Designing a minibinder against TraB

The target is TraB, a conjugal transfer protein from Streptomyces. The site lies along its helices, where leucines and methionines sit among polar and charged side chains.

Target sequence: MDAQHETEVTLDDTLDVLEELTAQSFKAHETCNKLAAKARDLRYELDDLAADLRSTHNVIGRLTGAAMAKLAESMELLARKADEMATKSLTAAELSESAENAMFDAYRPLQQATEDAGLAVPAARVHNEN

The starting design is a helical minibinder of 79 residues: MNILPIFIFLIDVASSVVSAAKSSSSSSSSKLNNLLDGVEEAIDVLEDDSDDDDDEDIIEVLKRLKEALKLFLKIKAKK

Structure prediction before any mutation:
């Protein structure tokens, strides 16, 4: 009784942690997608600035334009890494859901035994009516 | 250790560099100096703590931001 009760409480605690992990992983997935989009927006702005600065008639403008082009490359690198993080976050969410399902399946015989006891509850009506 | 706040910081600094490139005000120079200090501190922290490949890529982005900030500070100082 105590061991089974403690096992059920431990299972509930574990499922709660997996549910929270699932929710946080989906939220991280969304955030990483937004960061990738922002990084690509900055890449395009930096490429435009680089082109504008390279069209100036002075050496300082052209050097700064080259630096902006290098930053644009870095924004695309960040966007790709954010895409990778978004994929990893989605995979983590799916693994967490899979773990929840596996734990639920491991306890299906216990749930079935509870429902079988519920089917025997009509016989327990006899006990209550006695 | 969560890499997500570092990405937000990198994007915020890059956005500030773009804004400063479009502005010639002296208040822009003060902001660029504050950003440069933050970028240099971030480099020091990551170089001390990290063997991770992702951290090396982040450090390279920070170094590129540092160079861009120095260039804009130099340009604005000449004005």
């Amino acid at each position: 009784m105590d061991a089974q009760h403690e096992t059920e409480v431990t299972l509930d605690d574990t499922l709660d942690v997996l549910e929270e992990l699932t929710a946080q992983s989906f939220k991280a997935h969304e955030t990483c997608n937004k960061l990738a989009a922002k990084a690509r927006d900055l890449r395009y702005e930096l490429d435009d600035l680089a082109a504008d600065l390279r069209s100036t008639h002075n050496v300082i403008g052209r050097l700064t334009g080259a630096a902006m082009a290098k930053l644009a490359e870095s924004m695309e690198l960040l966007a790709r890494k954010a895409d990778e993080m978004a994929t990893k976050s989605l995979t983590a969410a799916e693994l967490s859901e899979s773990a929840e399902n596996a734990m639920f399946d491991a306890y299906r015989p216990l749930q079935q035994a509870t429902e079988d006891a519920g089917l025997a509850v009509p016989a327990a009506r006899v006990h209550n009516e006695n | 250790m969560n890499i997500l706040p570092i990405f937000i910081f990198l994007i915020d600094v890059a956005s500030s560099v773009v804004s400063a490139a479009k502005s010639s005000s002296s208040s822009s120079s003060s902001k660029l100096n504050n950003l440069l200090d933050g970028v240099e501190e971030a480099i020091d922290v990551l170089e001390d703590d990290s063997d991770d490949d992702d951290d090396e890529d982040i450090i390279e982005v920070l170094k590129r931001l540092k160079e861009a900030l120095k260039l804009f500070l130099k340009i604005k100082a000449k004005k």

All structures and binding outcomes here are computed, not measured. Each mutant makes one swap in the running best binder and is compared with it.

Q: Should I worry about what V18→A does to predicted binding?

A: Yes, binding is predicted to worsen. In the binder's first helix, V18 rests against target L42, E45, L46 and L49. Alanine only grazes those leucines and target M68, so it is probably too short to fill this hydrophobic space. Elsewhere, binder R64 loses its hydrogen bonds to the target. The starting design remains the running best.

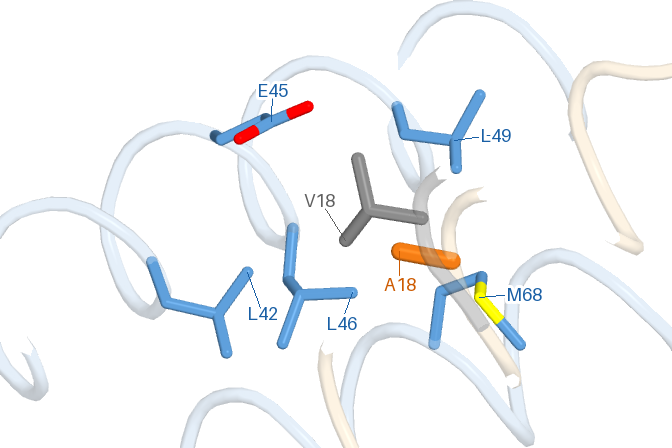
V18→A near target L42, E45, L46, L49 and M68, with the old side chain gray, the new one orange and target residues blue. The close-ups each come from a single predicted structure, whose polar contacts are dashed; the text counts only contacts that most of the models share.

Q: Is the F7→Q mutant expected to keep, gain or lose binding?

A: It is expected to lose a great deal. The ring of F7, in the first helix, lies against target L78, K81, A82 and M85. Of these, glutamine reaches only L78. A flexible polar side chain seems a poor substitute for a broad nonpolar ring, and the swap is dropped.

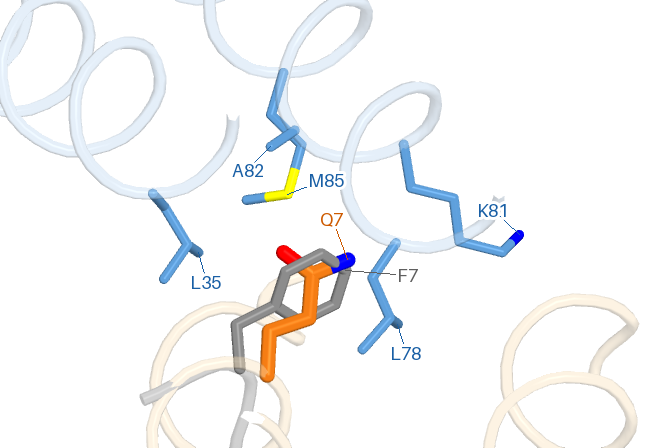
F7→Q with target L35, L78, K81, A82 and M85.

Q: Is R64→N predicted to let the binder engage the target more strongly?

A: Yes, it is predicted to engage more strongly. In the third helix, R64 leans on target K70, hydrogen bonds to its backbone and to target S74, and forms a salt bridge with target E73. Asparagine keeps only the S74 bond, while binder L4 gains contact with target M85. A short amide may be less costly to hold in place than a long arginine, but the contacts alone do not explain the gain. This mutant becomes the running best.

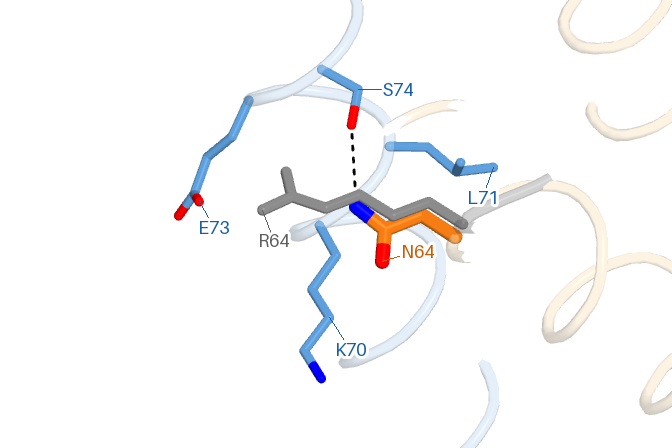
R64→N with target K70, L71, E73 and S74.

Q: Would the A14→W mutant be expected to bind less well than the running best?

A: Yes, far weaker binding is predicted. A14 sits midway along the first helix, touching target M75. With tryptophan there, the model finds no reliable placement for the binder. The large ring presumably lacks room between the helices, and alanine stays.

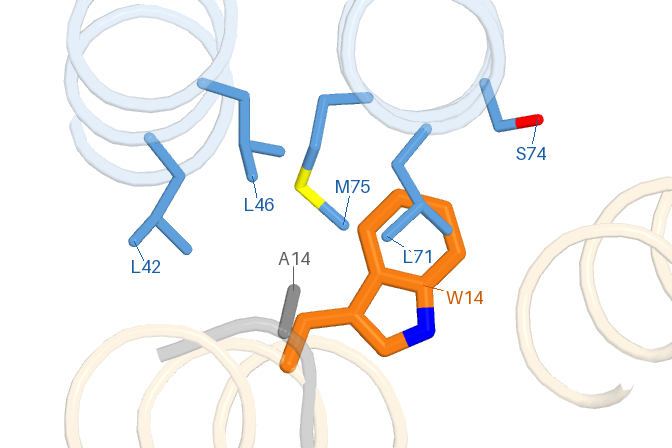
A14→W with target L42, L46, L71, S74 and M75.

Q: Does D57→P tighten or loosen the modelled complex?

A: It loosens the modelled complex. D57, in the third helix, touches target L77 and K81 and pairs with the charge of K81. Proline retains only the L77 contact. Losing the salt bridge may be the cause, although proline, which lacks a backbone NH, could also disturb the helix. The swap is not kept.

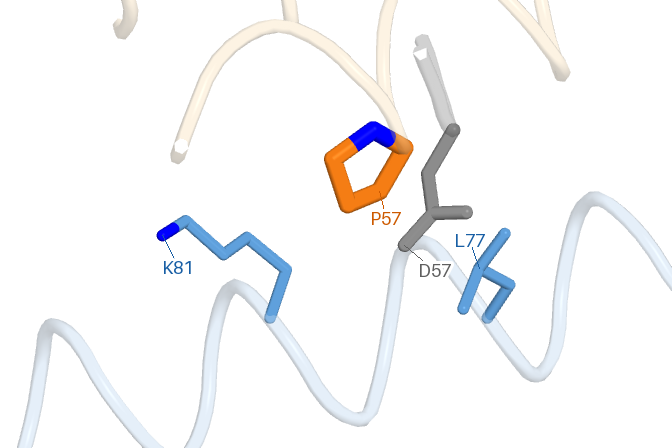
D57→P with target L77 and K81.

Q: Should I be concerned about binding with D54→P?

A: No, predicted binding is about the same. D54, early in the third helix, also forms a salt bridge with target K81. Proline makes no lasting target contact, and neighboring binder D55 pairs with K81 instead. The bridge from position 54 appears dispensable. The running best is unchanged.

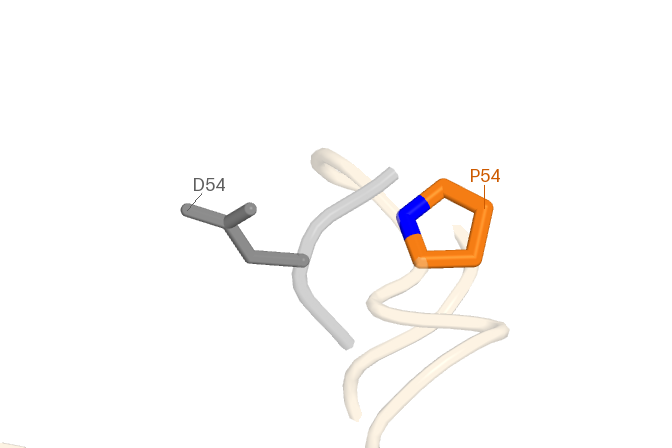
D54→P, with the old binder laid onto the new pose.

Q: Is I11→K expected to keep, gain or lose binding?

A: A large loss is predicted. In the running best, I11 of the first helix nestles against target L35, K38 and L42. The lysine mutant has no trustworthy bound arrangement. Burying a positive charge among leucines, beside another lysine, is probably too costly, and isoleucine stays.

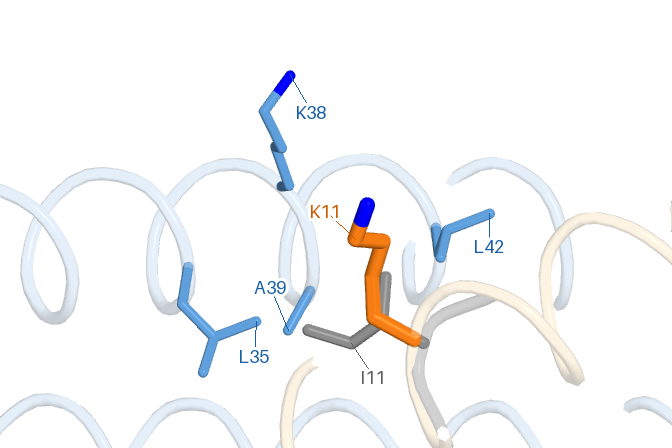
I11→K with target L35, K38, A39 and L42.

Q: Will A14→T give the binder a stronger predicted hold on the target?

A: Yes, a stronger hold is predicted. Where alanine touches only target M75, threonine also reaches target L42, L46 and L71. Its small branched side chain seems to fill space that cannot take tryptophan. Other contacts shift too: binder A68 meets target A67, for example, while binder F72 leaves target T64. The swap joins R64→N in the running best.

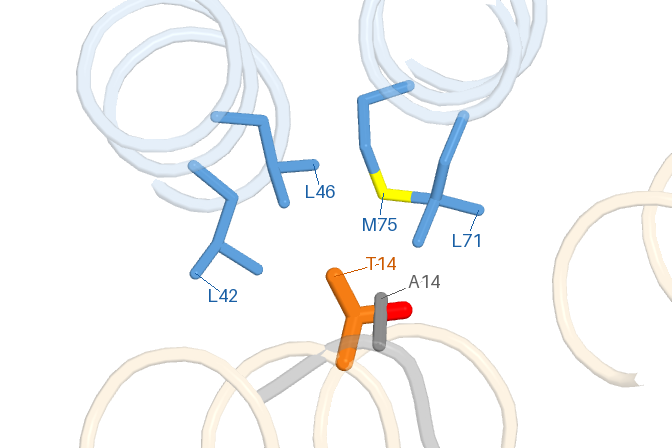
A14→T with target L42, L46, L71 and M75.

Q: Would the I8→F mutant be expected to bind less well than the running best?

A: No, comparable binding is expected. Either side chain at this first-helix position lies against target L35. Nearby, binder F7 gains contact with that leucine and binder I11 loses it, so the ring seems to redistribute packing without improving it. The swap is not carried forward.

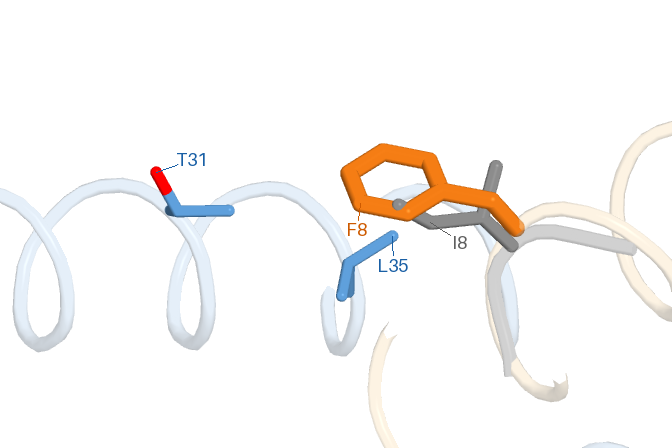
I8→F with target T31 and L35.

Q: Does N2→D tighten or loosen the computed complex?

A: Neither; computed binding is much the same. Position 2 lies in a loop at the start of the binder, where neither residue holds a contact with the target. The added charge apparently finds no partner, and N2 stays.

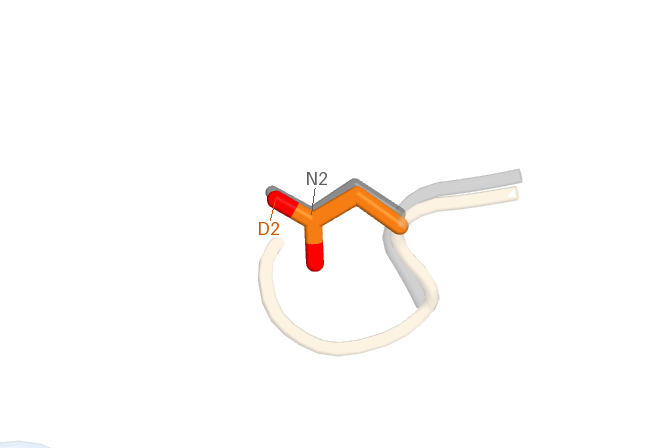
Close-up of N2→D on the binder.

Q: Is T14→R any reason to worry about binding?

A: Yes, binding is predicted to worsen sharply. Binder T14 fits among target L42, L46, L71 and M75, whereas arginine leaves the binder without a dependable position on the target. As with tryptophan, size is a likely problem, here compounded by a charge in nonpolar surroundings. Threonine stays.

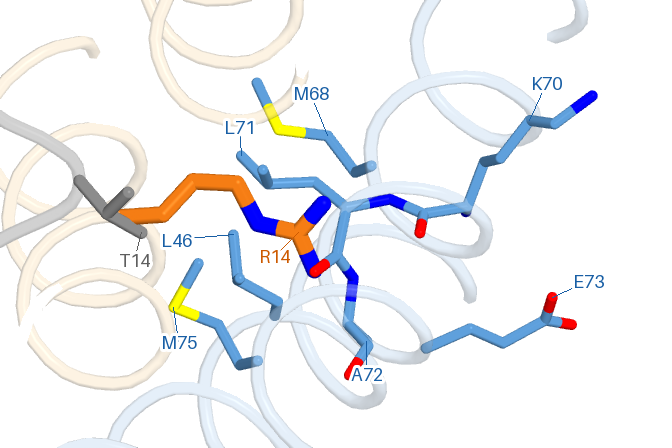
T14→R laid onto the earlier design's pose, with target residues including L46, M68, L71 and M75.

Q: Is the D37→E mutant expected to keep, gain or lose binding?

A: It is expected to keep about the same binding. Neither acid at this second-helix position engages the target consistently, so lengthening the side chain probably matters little. The running best keeps D37.

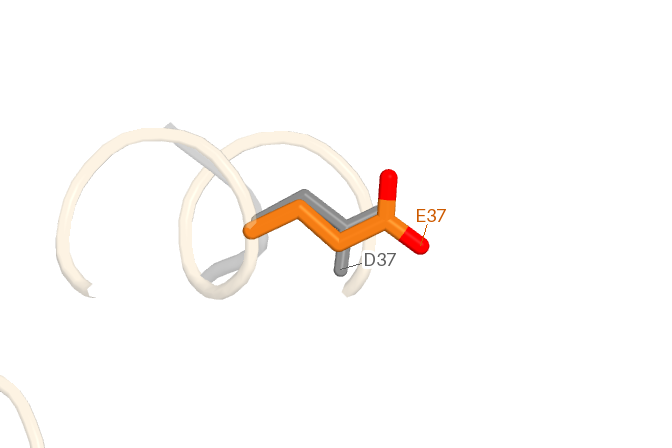
Close-up of D37→E on the binder.

Q: Is I11→V predicted to let the binder engage the target more strongly?

A: No, it is predicted to engage about as strongly. Valine still meets target L35 and K38 but no longer reaches target L42. Set beside the lysine mutant, this suggests that nonpolar character matters more here than exact length. The running best keeps I11.

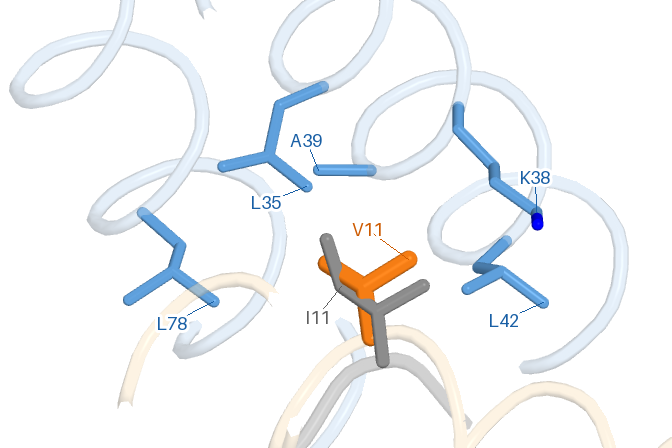
I11→V with target L35, K38, A39, L42 and L78.

Q: Would the I75→S mutant be expected to bind less well than the running best?

A: No, comparable binding is predicted. Near the end of the third helix, I75 rests on target I60 and T64, which serine only brushes. This packing at the edge of the interface seems to contribute little. The swap is not adopted.

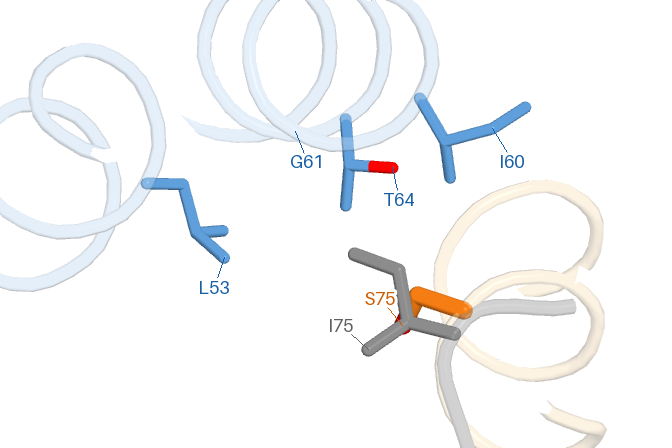
I75→S with target L53, I60, G61 and T64.

Q: Does D54→Y tighten or loosen the modelled complex?

A: Neither; the modelled complex is about as tight. Tyrosine gives up the salt bridge to target K81 and finds no stable contact in return. As with proline at this position, the loss appears to cost little. D54 stays.

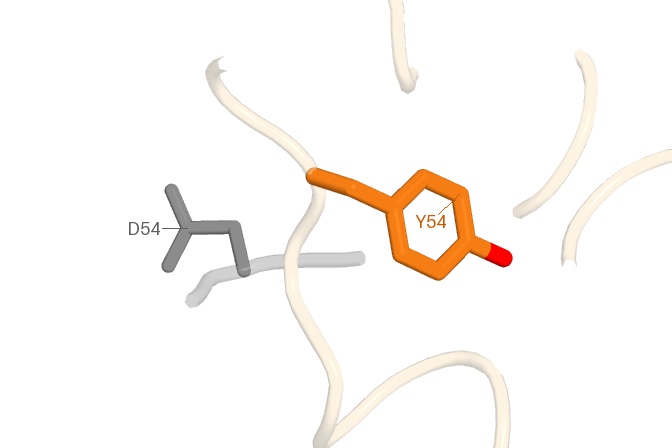
D54→Y, with the old binder laid onto the new pose.

Q: Should I worry about the effect of V18→P on binding?

A: Yes, binding is predicted to worsen greatly. V18 now lies against target L42, E45 and L46, and the proline mutant cannot be placed on the target with confidence. Proline probably distorts the first helix as well as upsetting this packing. Valine stays.

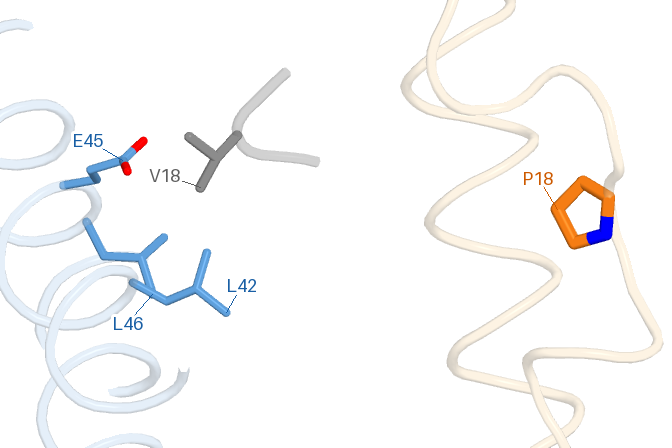
V18→P laid onto the earlier design's pose, with target L42, E45 and L46.

Q: Is the D54→N mutant expected to keep, gain or lose binding?

A: It is expected to keep it. Asparagine trades the salt bridge with target K81 for a hydrogen bond to the same lysine, again suggesting that this position needs no charge. The running best is unchanged.

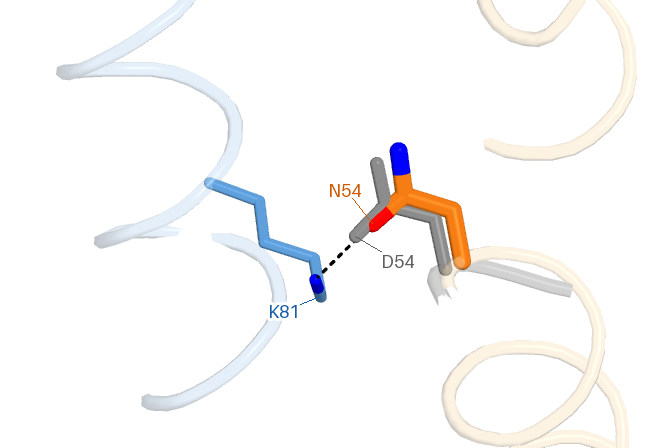
D54→N with target K81.

The best design overall carries A14→T + R64→N. It is predicted to bind far better than the start, with a confidently modelled interface.

Final sequence: MNILPIFIFLIDVTSSVVSAAKSSSSSSSSKLNNLLDGVEEAIDVLEDDSDDDDDEDIIEVLKNLKEALKLFLKIKAKK

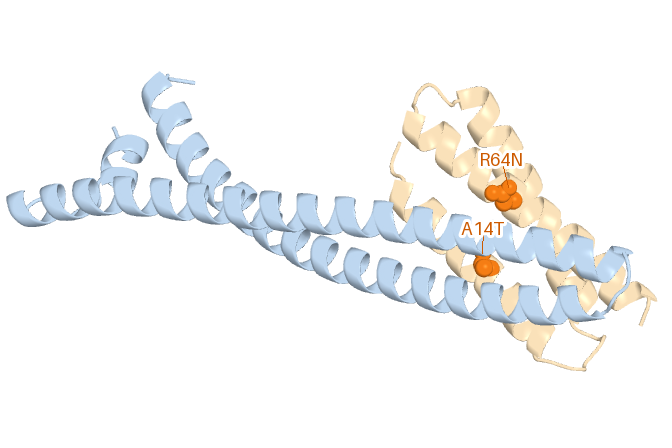
The final complex, with the target pale blue, the binder pale orange and the changed side chains, T14 and N64, as orange spheres.

The predictions favor a binder whose first helix lays a mostly nonpolar face against TraB's leucines and methionines. On that face they favor a broad hydrophobic ring at 7, isoleucine or valine at 11, and valine at 18. Of the residues tried at 14, they favor threonine, which reaches farther than alanine while staying compact. On the binder's third helix, they favor aspartate at 57, paired with target K81, and asparagine at 64, hydrogen bonded to target S74.

Binder positions 2, 8, 37, 54 and 75 tolerate the swaps tried, even though 8, 54 and 75 touch the target, so a modelled contact is not always an important one. The predictions argue against trading the ring at 7 for a polar side chain, putting lysine at 11, crowding 14 with a large residue, shortening 18, or placing proline at 18 or 57.